Researcher: The target is a DUF3764 domain-containing protein from an unclassified Synechococcus: MSVLVMTVTTVITLKINVPFSEWVKSFDSDLGAQRHAEFGIKPLYRGVSKADRSKIVVIHQAPEGAADAFIQKYGEWISSHGVDLSTAEVGEWLEE

The starting binder is a nanobody: EVQLVESGGGLVQAGGSLRLSCVASGIIISYQIMAWYRQPPGNERDWVATITSDSTFYADSVKGRFTVSRDNAKNTLYLQMNSLEPEDTATYYCWDPVNDIWGQGTLVTVSS

In silico complex, binder last:
Amino acid sequence: MSVLVMTVTTVITLKINVPFSEWVKSFDSDLGAQRHAEFGIKPLYRGVSKADRSKIVVIHQAPEGAADAFIQKYGEWISSHGVDLSTAEVGEWLEE
Amino acid sequence: EVQLVESGGGLVQAGGSLRLSCVASGIIISYQIMAWYRQPPGNERDWVATITSDSTFYADSVKGRFTVSRDNAKNTLYLQMNSLEPEDTATYYCWDPVNDIWGQGTLVTVSS
């Protein structure tokens, strides 16, 4: 029986150690866009917490498991532009 | 026991077209995320295209020229390559990211 891979909404919160405006340069970069597309990830939202300027949220539409695979392959790149991956909280949400 | 087998590579003149196939055995790839990569001679493996259950994605270098698709009845992934250029010369691989399985590759050579 084949495994059906569902499209999910992925909500990720992270801490960054650079200003949000600096992190955004990498997230919005051509390289970042291609790396997201490589895993079928469609970015929907990127934001910074009003209460804590070091906390960010990203929201994707992506195949189930794609965010984890992306982090596994590109974790060093993600960390290199200020993300503390040890703070990552990942949730997958269904749109039913 | 699980295999991905690419075929359809060959020698083609610039401006020409080829269709690559990737046949899966031991798994069913319907609706699964699947990808095409290529490795130019002497270079690293580069991402080319990804297909999901509802979308397709392309590297900037191939947009408008390459199309990824699949035939669920044949358990086969395709890459249609049009307007080929010498820079498209590479060994082309299909990849199952869910199971981390690669095919053995098929060589495409584009001559001017």

How does it sit?

Modeller: Structures and effects on binding are all computed judgments of a predicted interface, not measurements. Numbering is sequential along each chain, not an antibody scheme.

The binder covers a target helix and its neighbours. Framework Y37 and W47 pack on target E38, with Y37 hydrogen-bonding to it, and D60 bonds to target Q34. In CDR2, T50 bonds to the backbone of target E38, S55 bonds to target K42, and F57 lies against target A37, G40 and K42. I33 in CDR1 and W95 in CDR3 rest on target F39.

Researcher: In CDR1, I28 has no steady contact and Q32 grazes target V5. What would you anticipate from I to L at position 28 with Q to R at position 32?

Modeller: Essentially no predicted change. Neither new residue settles on the target, and binder D60 loses some contact with Q34. The starting design remains the reference, our best so far.

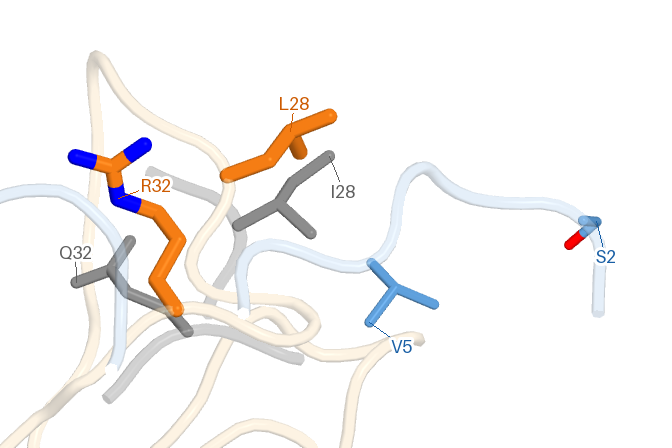
Q to R at position 32 and I to L at position 28 near target S2 and V5, with old side chains gray, new ones orange and target residues blue. Dashes in these pictures mark polar contacts in a single prediction; the text counts only contacts that most of the models share.

Researcher: T50 bonds to target E38, and F57 covers A37, G40 and K42. Is predicted binding lower or higher after T to F at position 50 with F to G at position 57?

Modeller: Far lower, with no reliable pose. Losing a hydrogen-bonding hydroxyl and an aromatic packing surface together probably undermines CDR2.

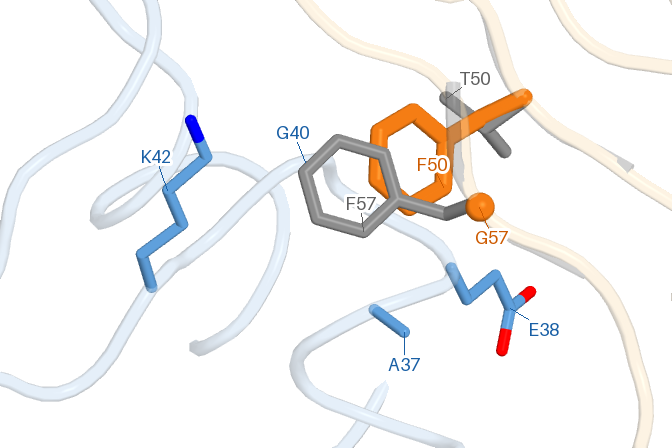
T to F at position 50 and F to G at position 57, overlaid on the earlier pose, with target A37, E38, G40 and K42.

Researcher: Back at the free I28 and lightly touching Q32, would I to S at position 28 with Q to M at position 32 strengthen the grip?

Modeller: No, predicted binding stays roughly level. Neither makes steady contact, which may explain the tolerance.

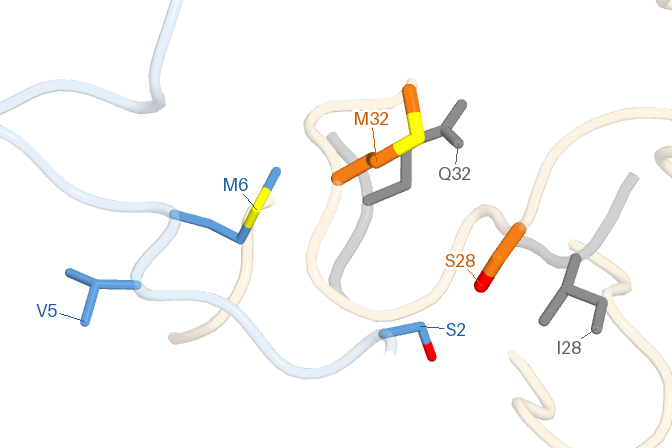
Q to M at position 32 and I to S at position 28, near target S2, V5 and M6.

Researcher: S53 brushes target T7, and S55 bonds to K42. Would S to Q at position 53 with S to K at position 55 improve on the reference?

Modeller: No, it is a large predicted setback, and the pose becomes uncertain. Longer side chains may crowd the site, and lysine could repel target K42.

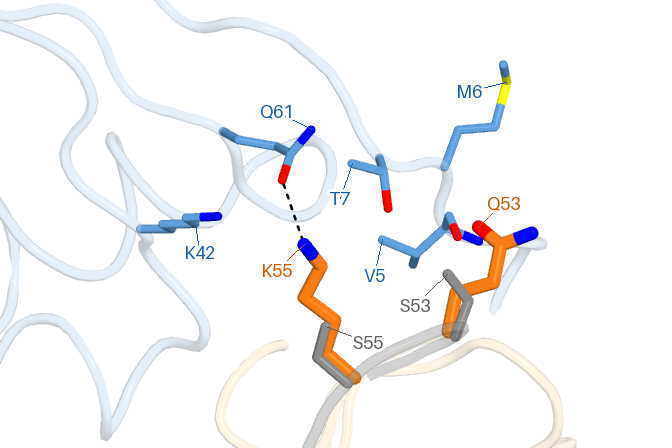
S to K at position 55 and S to Q at position 53, near target T7, K42 and Q61.

Researcher: I33 rests on target F39, and CDR2's A59 skims Q34. Rate I to P at position 33 with A to S at position 59.

Modeller: Most likely beneficial by prediction, so both enter the reference. P33 packs against target V5 and P63, while S59 still only skims Q34. Proline's compact ring may suit that nonpolar patch and stiffen CDR1, though its effect isn't isolated.

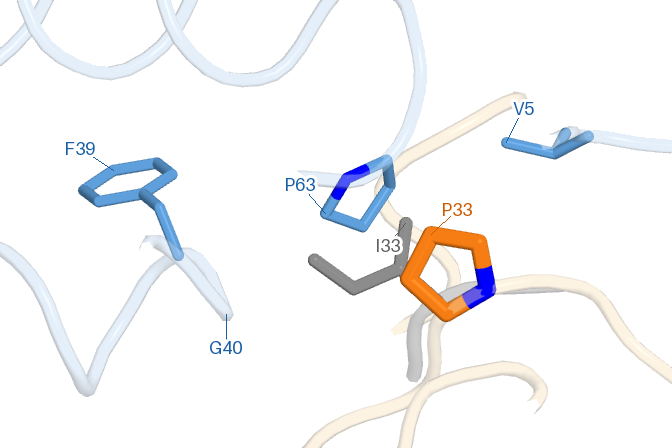
I to P at position 33, with target V5, F39, G40 and P63.

Researcher: Q32 now packs on target V5, while CDR3's N99 is free. Does Q to E at position 32 with N to I at position 99 enhance predicted affinity?

Modeller: No, it diminishes it. E32 hardly reaches V5, and I99 stays free. Binder W47, W95 and P97 gain packing, but D60 loses its hold on target Q34. A charge beside nonpolar V5 may be unwelcome.

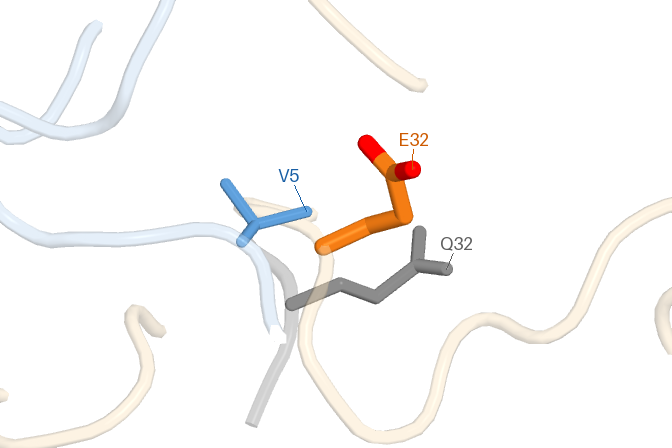
Q to E at position 32, beside target V5.

Researcher: S55 and F57 both engage target K42. What would you anticipate from S to G at position 55 with F to Y at position 57?

Modeller: A predicted decline. G55 makes no steady contact, and Y57 keeps only A37 and G40. Binder D54 gains a bond to target T7, but D60 loses one to Q34. Releasing K42 is a plausible cost.

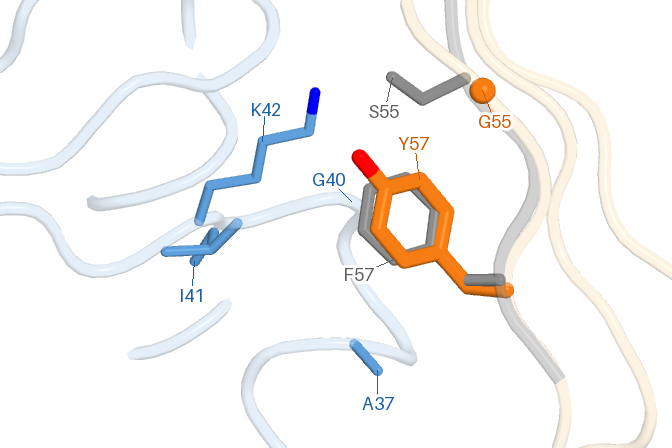
F to Y at position 57 and S to G at position 55, with target A37, G40, I41 and K42.

Researcher: P33 sits against target V5 and P63, and S59 skims Q34. Is binding lower or higher after P to R at position 33 with S to A at position 59?

Modeller: Far lower in the prediction, without a dependable pose. The starting design accommodates A59, so suspicion falls on a long, charged arginine entering a nonpolar patch.

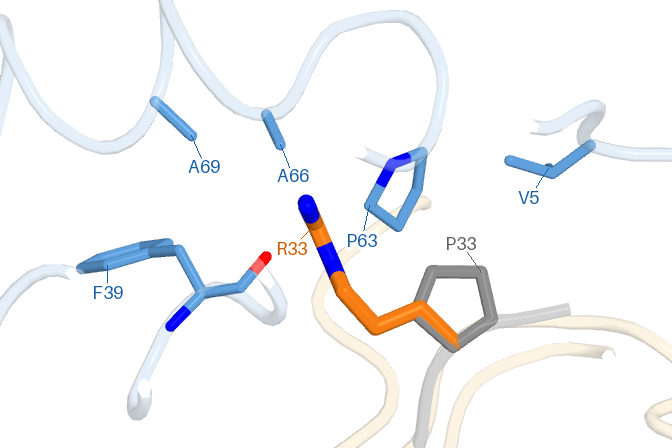
P to R at position 33, overlaid on the earlier pose, with target V5, F39, P63, A66 and A69.

Researcher: CDR2's D54 lightly touches target T7 and K42. Would D to E at position 54, again replacing the packed proline with P to R at position 33, strengthen the grip?

Modeller: No, the predicted grip weakens sharply and no pose is convincing. The shared arginine is the likelier cause, though E54 may contribute.

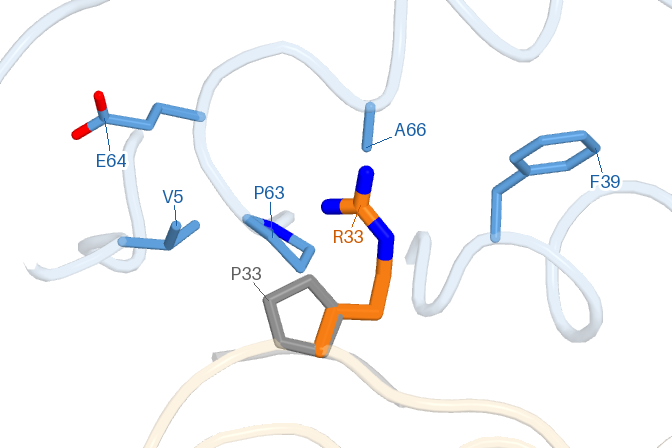
P to R at position 33, overlaid on the earlier pose, with target V5, F39, P63, E64 and A66.

Researcher: CDR2's Y58 grazes target Q34. Would Y to V at position 58, with P to N at position 33 by target V5 and P63, improve on the reference?

Modeller: No, it is a major predicted setback, leaving the placement unresolved. A polar amide probably suits that patch poorly, though Y58 might also support its own loop.

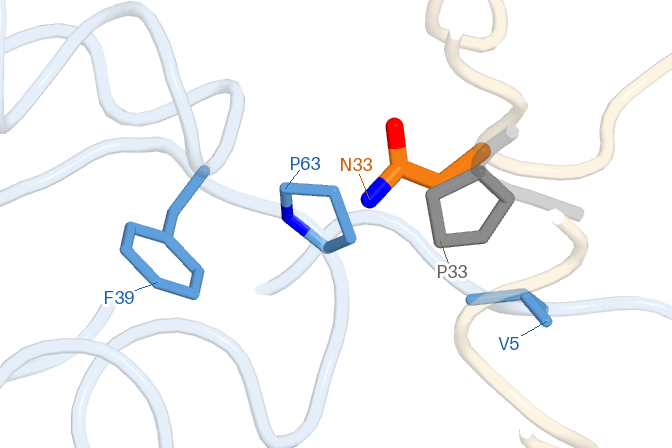
P to N at position 33, with target V5, F39 and P63.

Researcher: F57 covers target A37, G40 and K42, and S59 skims Q34. Rate F to Y at position 57 with S to H at position 59.

Modeller: Most likely harmful, by prediction. Both keep the same contacts, so those don't explain the decline.

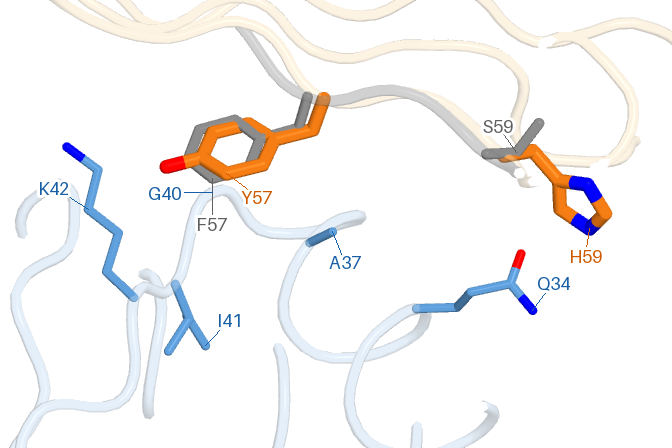
F to Y at position 57 and S to H at position 59, with target Q34, A37, G40 and K42.

Researcher: CDR1's Y31 brushes target L4 and V5. Does Y to R at position 31, with F to Y at position 57 over A37, G40 and K42, enhance affinity?

Modeller: No, predicted affinity falls steeply, with no trustworthy pose. Other Y57 variants hold a pose, so arginine beside those nonpolar residues may add the damage.

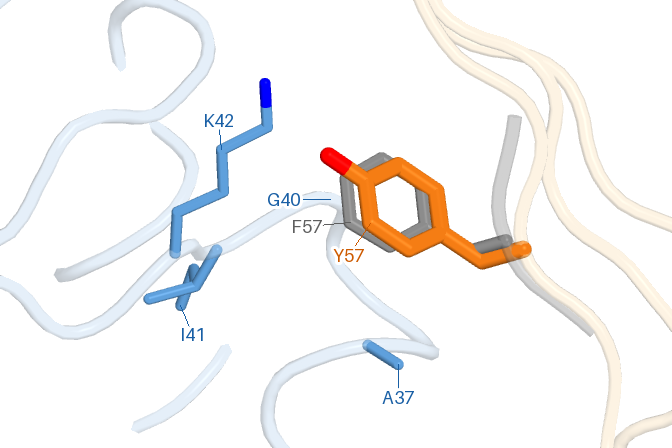
F to Y at position 57, with target A37, G40, I41 and K42.

Researcher: D54 just reaches target T7 and K42, and S59 just reaches Q34. What would you anticipate from D to S at position 54 with S to R at position 59?

Modeller: A large predicted decline, with no settled pose. Such light contacts explain little, though arginine may be too bulky there.

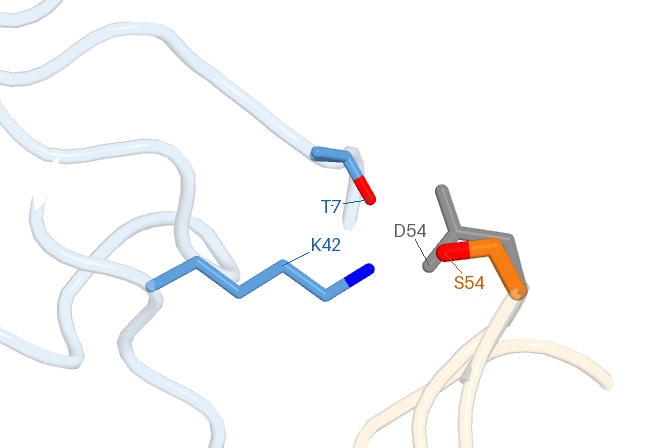
D to S at position 54, near target T7 and K42.

Researcher: In CDR3, W95 now only grazes target F39, and P97 has no steady contact. Is binding lower or higher after W to I at position 95 with P to R at position 97?

Modeller: Predicted to be much higher, making this the reference. R97 bonds to the backbone of target E38 and packs on F39, I95 makes no steady contact, and binder W47 gains packing on Q34. Arginine offers both reach and hydrogen-bond donors, and removing tryptophan may make room for it.

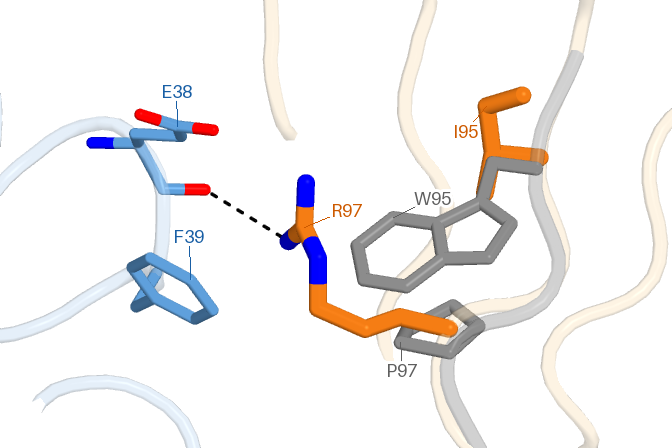
P to R at position 97 and W to I at position 95, with target E38 and F39.

Researcher: Y31 now packs on target V3 and L4 and pairs backbones with V5, while P33 meets V5 and P63. Would Y to F at position 31 with P to L at position 33 strengthen the grip?

Modeller: No, the predicted grip weakens. F31 loses steady contact, and L33 shifts to target F39 and A66. Binder T50 gains packing on E38, but S53 and R97 lose their bonds to T7 and E38, and R97 nears the like-charged target K73. Bulkier leucine may dislodge CDR1, or the tyrosine hydroxyl may matter.

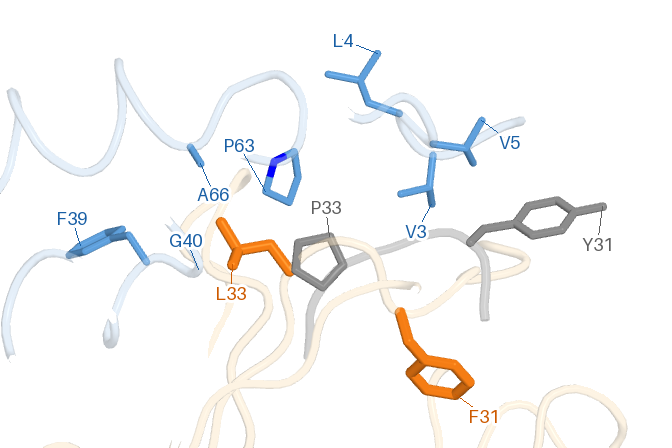
P to L at position 33 and Y to F at position 31, with target V3, L4, V5, F39, P63 and A66.

Researcher: Q32 packs on target V5, and N99 remains free. Would Q to H at position 32 with N to T at position 99 improve on the reference?

Modeller: Yes, it is a predicted improvement, and both are kept. H32 hydrogen-bonds to target S2, T99 stays free, and binder W47 loses its packing on Q34. Histidine may help secure the start of the target chain, though this round doesn't separate the mutations.

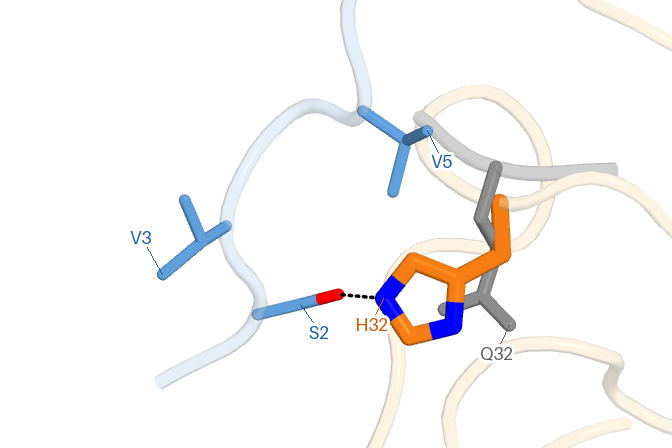
Q to H at position 32, with target S2, V3 and V5.

Researcher: Which design comes out best?

Modeller: That one, with a confidently modelled interface and far better predicted binding than the start. It carries H32, P33, S59, I95, R97 and T99: EVQLVESGGGLVQAGGSLRLSCVASGIIISYHPMAWYRQPPGNERDWVATITSDSTFYSDSVKGRFTVSRDNAKNTLYLQMNSLEPEDTATYYCIDRVTDIWGQGTLVTVSS

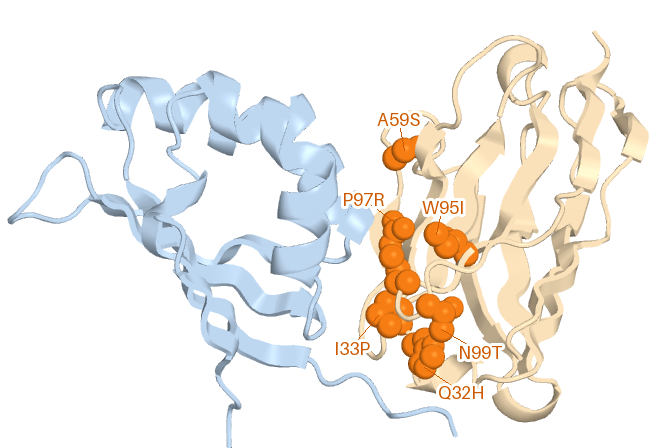
The final complex, with the target pale blue, the binder pale orange and side chains differing from the start as orange spheres.

Researcher: What does this target want from a binder?

Modeller: The predictions favor holding target E38 from several sides: hydrogen bonds from Y37, T50 and R97, and aromatic packing from W47. R97 also covers F39, while D60 bonds to Q34. In CDR2, they favor small hydroxyl side chains at 53 and 55 for target T7 and K42, and phenylalanine at 57 over A37, G40 and K42. In CDR1, they favor tyrosine at 31 along target S2 to V5, histidine at 32 bonding to S2, and compact proline at 33 against V5 and P63.

They disfavor variants with arginine at 31, charged, polar or larger replacements for P33, glycine or tyrosine at 57, and bulk at 50, 53, 55 or 59. Every mutation comes paired, so these individual preferences remain inferences.